# Fitting a minibinder to the helices of a restriction-modification S protein

A tyrosine marks this site, set among the leucines and phenylalanines of neighboring helices, with acidic residues around the rim. The target is the type I restriction modification enzyme protein S of Mycoplasma haematolamae, possibly just one domain, and the binder has 63 residues in three helices. Every structure and effect on binding here is a model's presumably reasonable guess, and none has been measured.

Target sequence: MSKLVELGTILEIHRGKMPLNFSSEPKAGYFPYLDVEWMRTGRIRRYCDSLKGVVCDVGDILIVDRGSVGLVGKAIQGVIGSTLVRLSSEHLIRDFLYYFLLDKEHLLKSKGKSAMIPQIDWNFLKSLQIPLPSLDEQQKLVEPLVLLDAEGGASSAFKNSADFIKKQSSRKLLKAS

Starting binder: MDEEELKKDIKKNMAKILTNFAEKGLDSDDFQKIAKAFIKLIDKGNLKQAQKLAKIFAKEFLK

In silico complex, binder last:
Amino acid sequence: MSKLVELGTILEIHRGKMPLNFSSEPKAGYFPYLDVEWMRTGRIRRYCDSLKGVVCDVGDILIVDRGSVGLVGKAIQGVIGSTLVRLSSEHLIRDFLYYFLLDKEHLLKSKGKSAMIPQIDWNFLKSLQIPLPSLDEQQKLVEPLVLLDAEGGASSAFKNSADFIKKQSSRKLLKAS
Amino acid sequence: MDEEELKKDIKKNMAKILTNFAEKGLDSDDFQKIAKAFIKLIDKGNLKQAQKLAKIFAKEFLK
Repeated sequence: MSKLVELGTILEIHRGKMPLNFSSEPKAGYFPYLDVEWMRTGRIRRYCDSLKGVVCDVGDILIVDRGSVGLVGKAIQGVIGSTLVRLSSEHLIRDFLYYFLLDKEHLLKSKGKSAMIPQIDWNFLKSLQIPLPSLDEQQKLVEPLVLLDAEGGASSAFKNSADFIKKQSSRKLLKAS
Repeated sequence: MDEEELKKDIKKNMAKILTNFAEKGLDSDDFQKIAKAFIKLIDKGNLKQAQKLAKIFAKEFLK
């Protein structure tokens, strides 16, 4: 018997903001710009400063607010723009939140449709009932799926993120920052 | 359906099974056994079989 809680009561929501400065190439002090294209394909098209944007660490949970509504992914170190949202909770293992939202993706997409610009119905998302087992139980549940994602090479987003990390490690510019 | 679409579909169905285990308070050790069986099928290249089984298990929790 698991306690169900309203997601909005435990969820932290950090909406992305448009960064000030962009570069088409990696640059010291700049981060991958994570947008809807990155969420769909994992390709990094631009790099940006972090002066105004919302910074993400590896494994942070991202969801598309506008465009490909309800698409959920796991971040790399980067900055998110205004169409993406970072979600977290002190009551949830990040991967547990990820798989819960993945299960709800079709509902979120359905509720977010419009004639012009699809976007998340945040009242609906906040109203979702999420089971809240202990953090240990959450970790046990997610562990085999996290391993499955790692073995299968994960989505294109994950593979392209690994390429970025390799490029950063091989460039002397990282040491000069 | 290509391999990447099959893997995505399997992952979505496994997320549904995971969510239902959490909702019903089912034993996480049993979920791990189920997930490991799917991993074995995927490792052997039986993606279509894994997809079919994942759909079957996911539907059982909708009843």

That tyrosine is the target's Tyr99, touched by Lys11, Ala15 and Leu18 of binder helix 1. Helix 2 lies along the target's Leu141, Pro144, Leu145 and Leu148. All mutations are in the binder, and each mutant is compared with the template, the best design so far.

## Aspartate 28, tryptophan 31, tyrosine 42

With aspartate in place of Ser28, tryptophan in place of Phe31 and tyrosine in place of Ile42, predicted affinity decreases sharply. Asp28 gives up the serine's contact with the target's Leu141 and only grazes Lys140. Both new rings keep the old packing partners, and Trp31 adds a hydrogen bond to the Leu141 backbone. Elsewhere, however, hydrogen bonds to the target's Tyr98 and Glu143 disappear, suggesting a poorer overall fit.

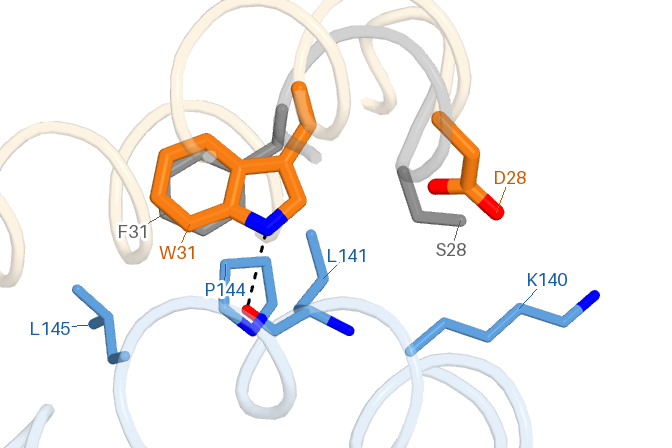
Tryptophan in place of Phe31 and aspartate in place of Ser28 near the target's Lys140, Leu141, Pro144 and Leu145, with old side chains gray, new ones orange and target residues blue. These views use one predicted model apiece and draw its polar contacts as dashes; the description keeps to bonds found in a majority of the models.

## Glycine 22, proline 35, methionine 42

Glycine in place of Ala22, proline in place of Ala35 and methionine in place of Ile42 are predicted to weaken binding greatly. The model cannot place this mutant reliably. The alanines normally rest against the target's Phe96, Pro131 and Pro144, and glycine and proline may unsettle the helices carrying them.

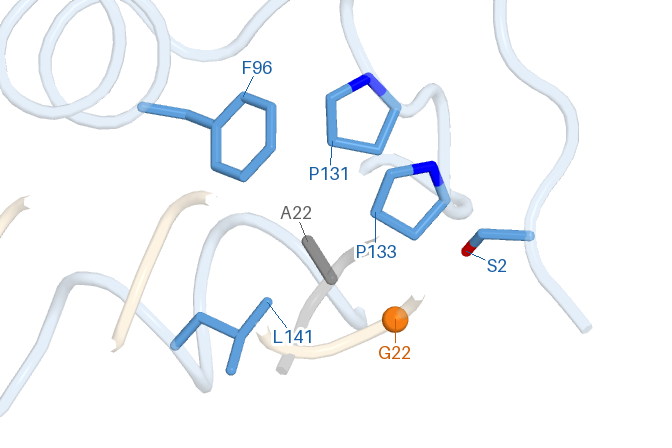
Glycine in place of Ala22, overlaid on the template's pose, near the target's Ser2, Phe96 and Pro131.

## Tryptophan 31

With only tryptophan in place of Phe31, predicted affinity is lower. The indole again hydrogen-bonds to the target's Leu141 backbone, but contact with Pro144 goes, and binder Ile39 leaves Leu148. The larger ring apparently costs more in packing than the bond repays.

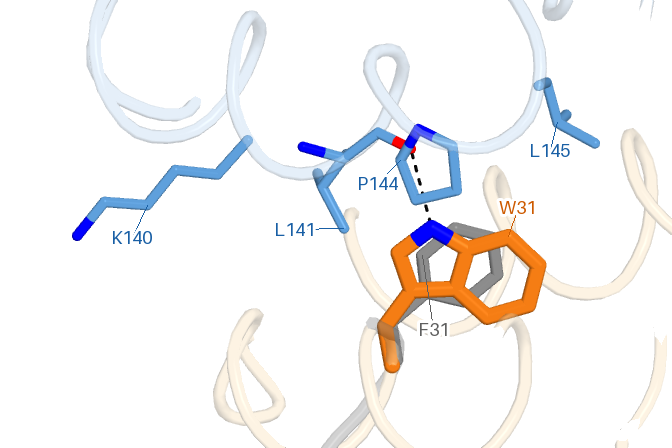
Tryptophan in place of Phe31 by the target's Leu141, Pro144 and Leu145, with the old binder superposed on the new pose.

## Leucine 14

Leucine in place of Met14 increases predicted affinity. Both side chains lean on the target's Leu145, though the pose shifts. The less flexible leucine may seat better on this nonpolar surface, but the contacts alone don't explain the gain. This mutant becomes the template.

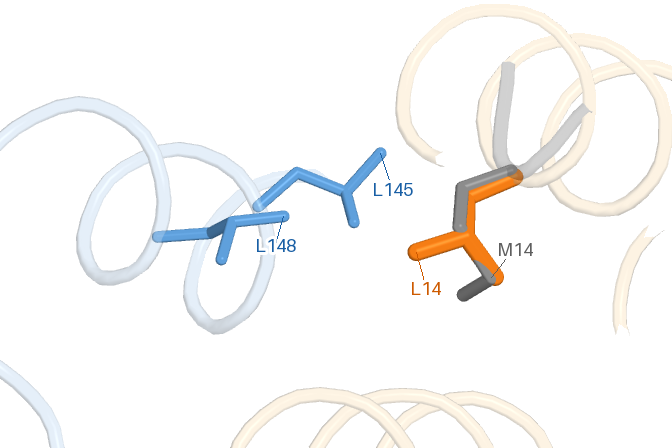
Leucine in place of Met14 by the target's Leu145 and Leu148, with the old binder superposed on the new pose.

## Valine 18, phenylalanines 28 and 39

Valine in place of Leu18, with phenylalanine in place of both Ser28 and Ile39, lowers predicted affinity drastically. No dependable pose emerges. Leu18 reaches the target's Phe96, Tyr99, Leu141, Val142 and Leu145, so valine may underfill that pocket, while the added rings could crowd helix 2.

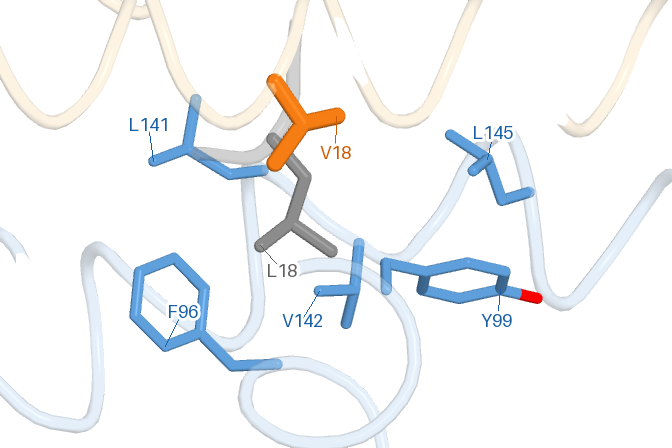
Valine in place of Leu18 among the target's Phe96, Tyr99, Leu141, Val142 and Leu145.

## Histidine 16, glycine 40, glutamine 60

Histidine in place of Lys16, glycine in place of Lys40 and glutamine in place of Glu60 are together predicted to strengthen binding. His16 trades a salt bridge with the target's Asp103 for a hydrogen bond. Gln60 bonds to the backbone of the target's Ser169, where glutamate had no lasting contact.

Gly40 brushes the target's Ser155 and Ser161, and removing a lysine near its Lys159 may let this stretch approach. Binder Ala37, Ile34 and Glu23 gain packing on the target's Phe158, Gln168 and Leu4, respectively. No mutation can be credited individually, and all three join the template.

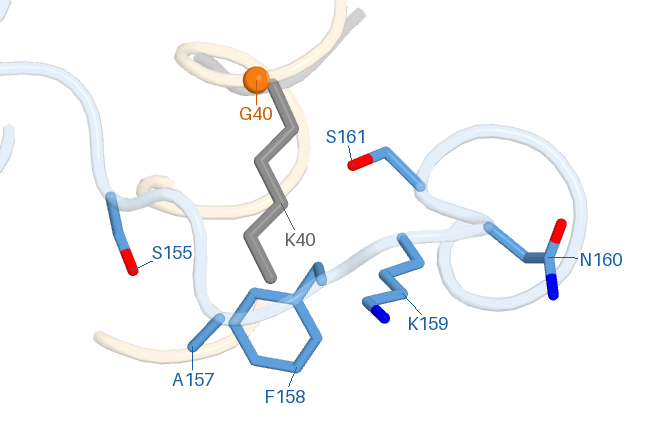
Glycine in place of Lys40 beside the target's Ser155, Phe158, Lys159 and Ser161.

## Proline 28

Proline in place of Ser28 leaves predicted affinity essentially unchanged. It keeps the target's Lys140 and Leu141 and adds Glu137, while binder Lys36 loses Phe158. Proline is often tolerated at the start of a helix, as here, but the template keeps serine.

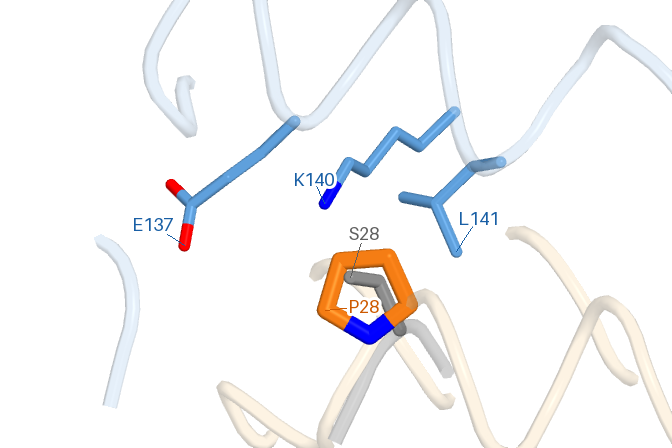
Proline in place of Ser28 by the target's Glu137, Lys140 and Leu141.

## Glutamate 19, threonine 21, leucine 31

Predicted affinity decreases steeply with glutamate in place of Thr19, threonine in place of Phe21 and leucine in place of Phe31. The binder's placement becomes uncertain. A charge replaces the contact with the target's Phe100, and the rings against Leu173 and the Leu141 patch are gone. Any of these could be responsible.

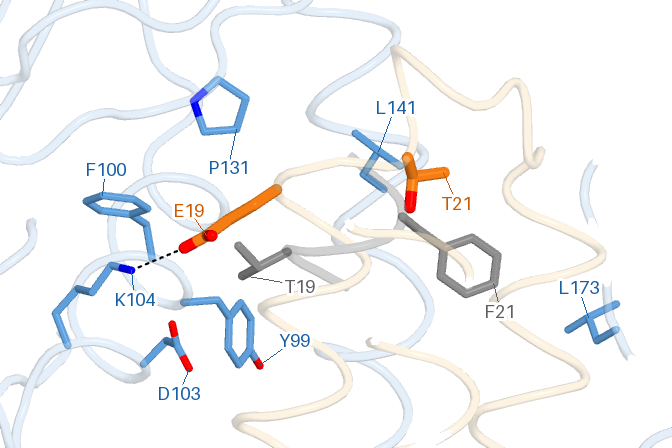
Glutamate in place of Thr19 and threonine in place of Phe21 near the target's Phe100, Asp103 and Leu173.

## Arginine 12, valine 22, isoleucine 31

For arginine in place of Lys12, valine in place of Ala22 and isoleucine in place of Phe31, predicted affinity is far lower. There is no trustworthy pose to inspect. Arginine could in principle keep the salt bridge to the target's Glu105, so I suspect the other two: valine may crowd Phe96, Pro131 and Pro133, and isoleucine lacks the ring's reach.

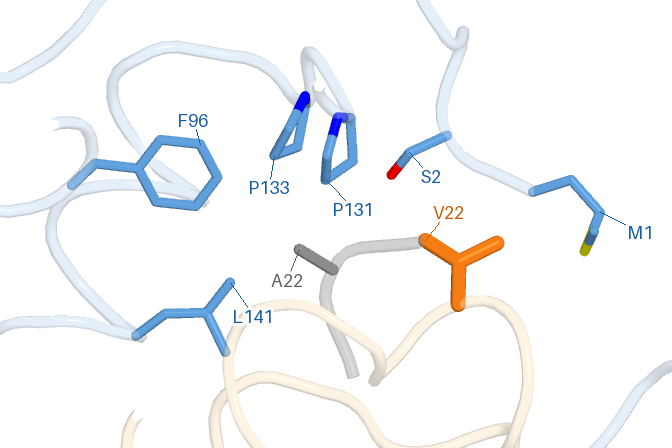
Valine in place of Ala22, overlaid on the template's pose, near the target's Phe96, Pro131 and Pro133.

## Methionine 18

Methionine in place of Leu18 makes little difference to predicted affinity. It meets the same target residues, including Phe96 and Tyr99, so the pocket seems to accept either long nonpolar side chain. Leucine stays.

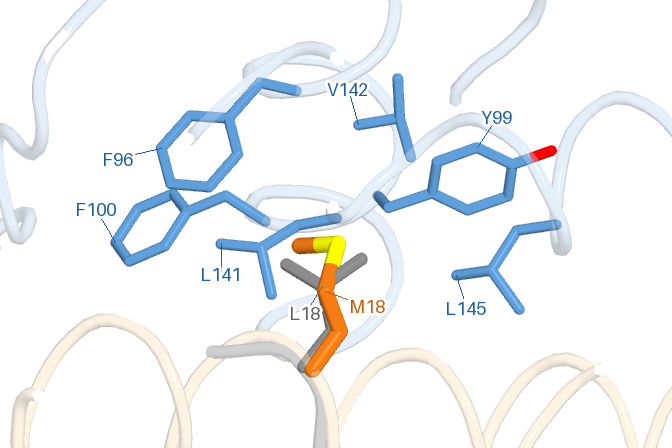
Methionine in place of Leu18 among the target's Phe96, Tyr99, Leu141, Val142 and Leu145.

## Leucine 15, serines 35 and 38

Leucine in place of Ala15, with serine in place of both Ala35 and Phe38, is predicted to weaken binding severely. Ser35 still touches the target's Pro144, but Ser38 loses Ile165. Leu15 adds Asp103 and Leu145 to the alanine's partners, Tyr99 and Leu102. The pose shifts, however, taking binder Lys11 and Lys12 off the target's Leu102 and breaking Lys11's hydrogen bond to Tyr98. Leucine may be acting as a wedge.

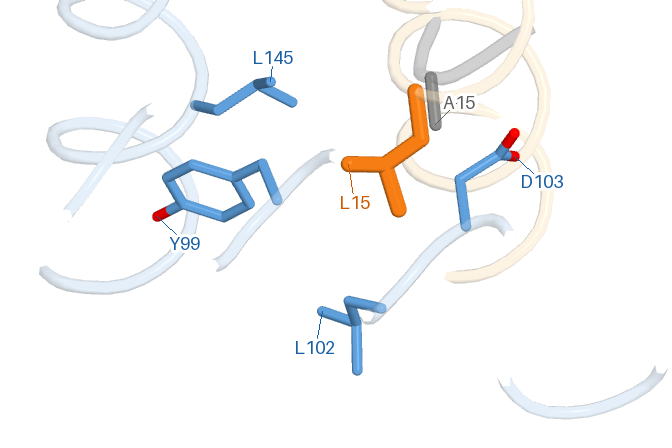
Leucine in place of Ala15 by the target's Tyr99, Leu102, Asp103 and Leu145, with the old binder superposed on the new pose.

## Leucine 15, tyrosine 31, glutamate 39

Combining leucine in place of Ala15, tyrosine in place of Phe31 and glutamate in place of Ile39 greatly decreases predicted affinity. The pose moves again, with the same losses at binder Lys11 and Lys12. Tyr31 retains only the target's Leu141. Glu39 swaps Pro144, Leu148 and Ala154 for Leu147 and sits near the target's Glu143, where the like charges probably repel.

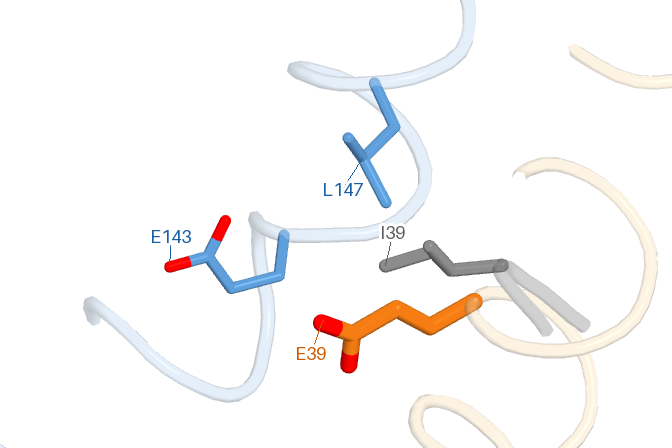
Glutamate in place of Ile39 near the target's Glu143 and Leu147, with the old binder superposed on the new pose.

## Alanine 23

With alanine in place of Glu23, predicted affinity holds roughly steady. Alanine keeps the target's Pro131 but not its Leu4, and packing on Phe158 and Ile165 thins elsewhere. The carboxylate seems dispensable, though the template retains it.

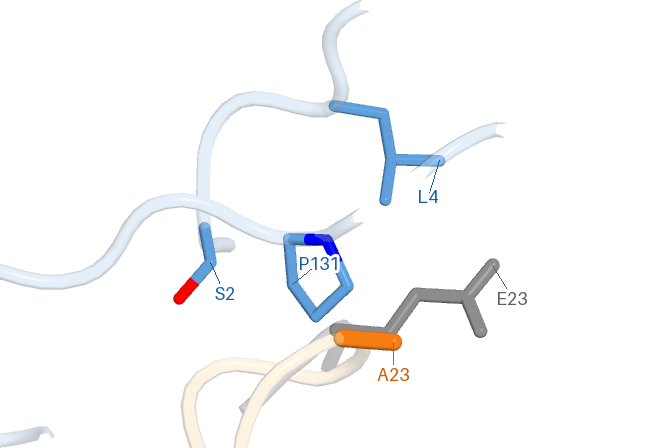
Alanine in place of Glu23 near the target's Ser2, Leu4 and Pro131.

## Methionine 21

Methionine in place of Phe21 makes predicted affinity much lower. The ring lies against the target's Leu173, whereas methionine merely skims Leu174. Binder Leu18 also loses the target's Tyr99, so the rigid ring may help position helix 1.

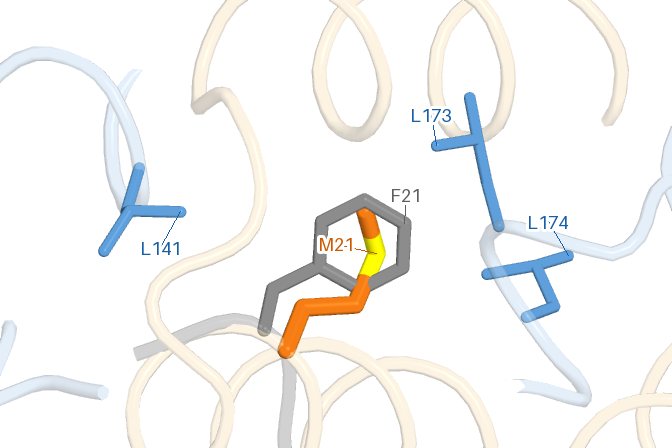
Methionine in place of Phe21 near the target's Leu141, Leu173 and Leu174.

## Serine 27

Predicted affinity hardly moves with serine in place of Asp27. Neither residue holds a persistent target contact from this loop, and losing binder Lys36's contact with the target's Phe158 again seems to cost little. The template is unchanged.

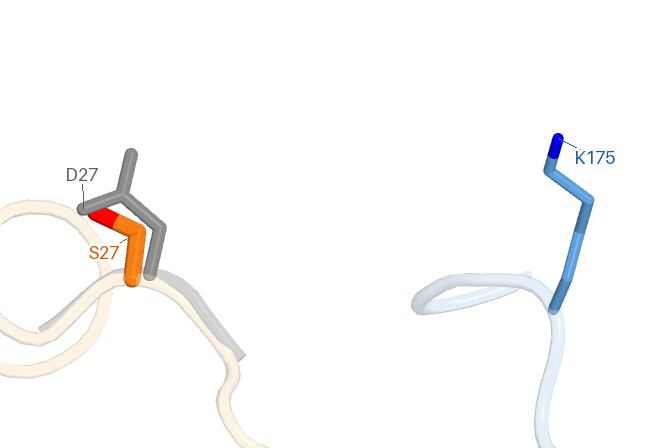
Serine in place of Asp27 near the target's Lys175.

## Glutamate 15, serine 23, alanine 28

Glutamate in place of Ala15, serine in place of Glu23 and alanine in place of Ser28 are predicted to weaken binding greatly. Ser23 leaves the target's Leu4 and Pro131, while Ala28 keeps its partners and adds Glu137. Glu15 puts a charge among Tyr99, Leu102 and Leu145, and binder Lys11 and Lys12 suffer the same losses as with Leu15. Since positions 23 and 28 tolerate other mutations, bulk at 15 is the likeliest cause, although it is never tested alone.

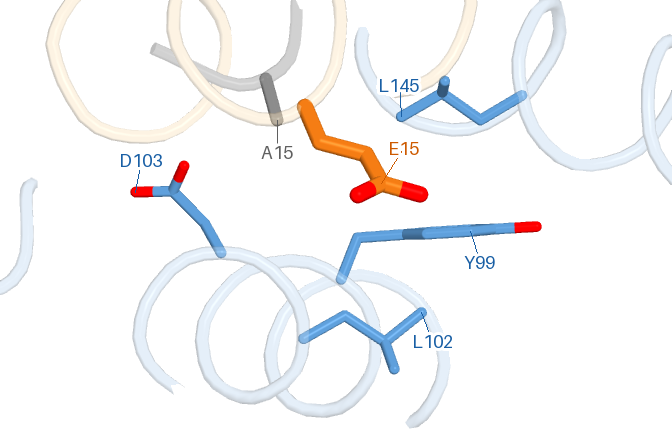
Glutamate in place of Ala15 by the target's Tyr99, Leu102, Asp103 and Leu145.

## What the target wants

The best design carries leucine in place of Met14, histidine in place of Lys16, glycine in place of Lys40 and glutamine in place of Glu60. Its predicted affinity is higher than the starting binder's, and its interface is modelled confidently.

Final binder: MDEEELKKDIKKNLAHILTNFAEKGLDSDDFQKIAKAFIGLIDKGNLKQAQKLAKIFAKQFLK

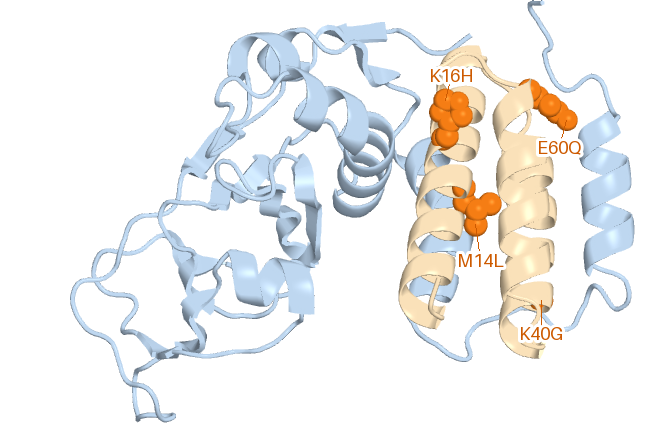
The final complex, with the target pale blue, the binder pale orange and side chains that differ from the start as orange spheres.

The predictions favor a closely fitted nonpolar center: leucine at binder position 14 against the target's Leu145, leucine or methionine at 18 in the pocket by Tyr99, and phenylalanines at 21 and 31 against Leu173 and the Leu141 patch. Combined mutants also suggest keeping alanines at 15, 22 and 35, and nonpolar side chains at 38, 39 and 42.

At the rim, the favored design pairs binder Lys11 with the target's Tyr98 and Asp149, and Lys12 with Glu105. His16, Gly40 and Gln60 are favored as a set, while positions 23, 27 and 28 allow some freedom. The predictions argue against methionine at 21 and tryptophan at 31 and, less directly, against bulk at 15, helix breakers at 22 and 35, and an acid at 39.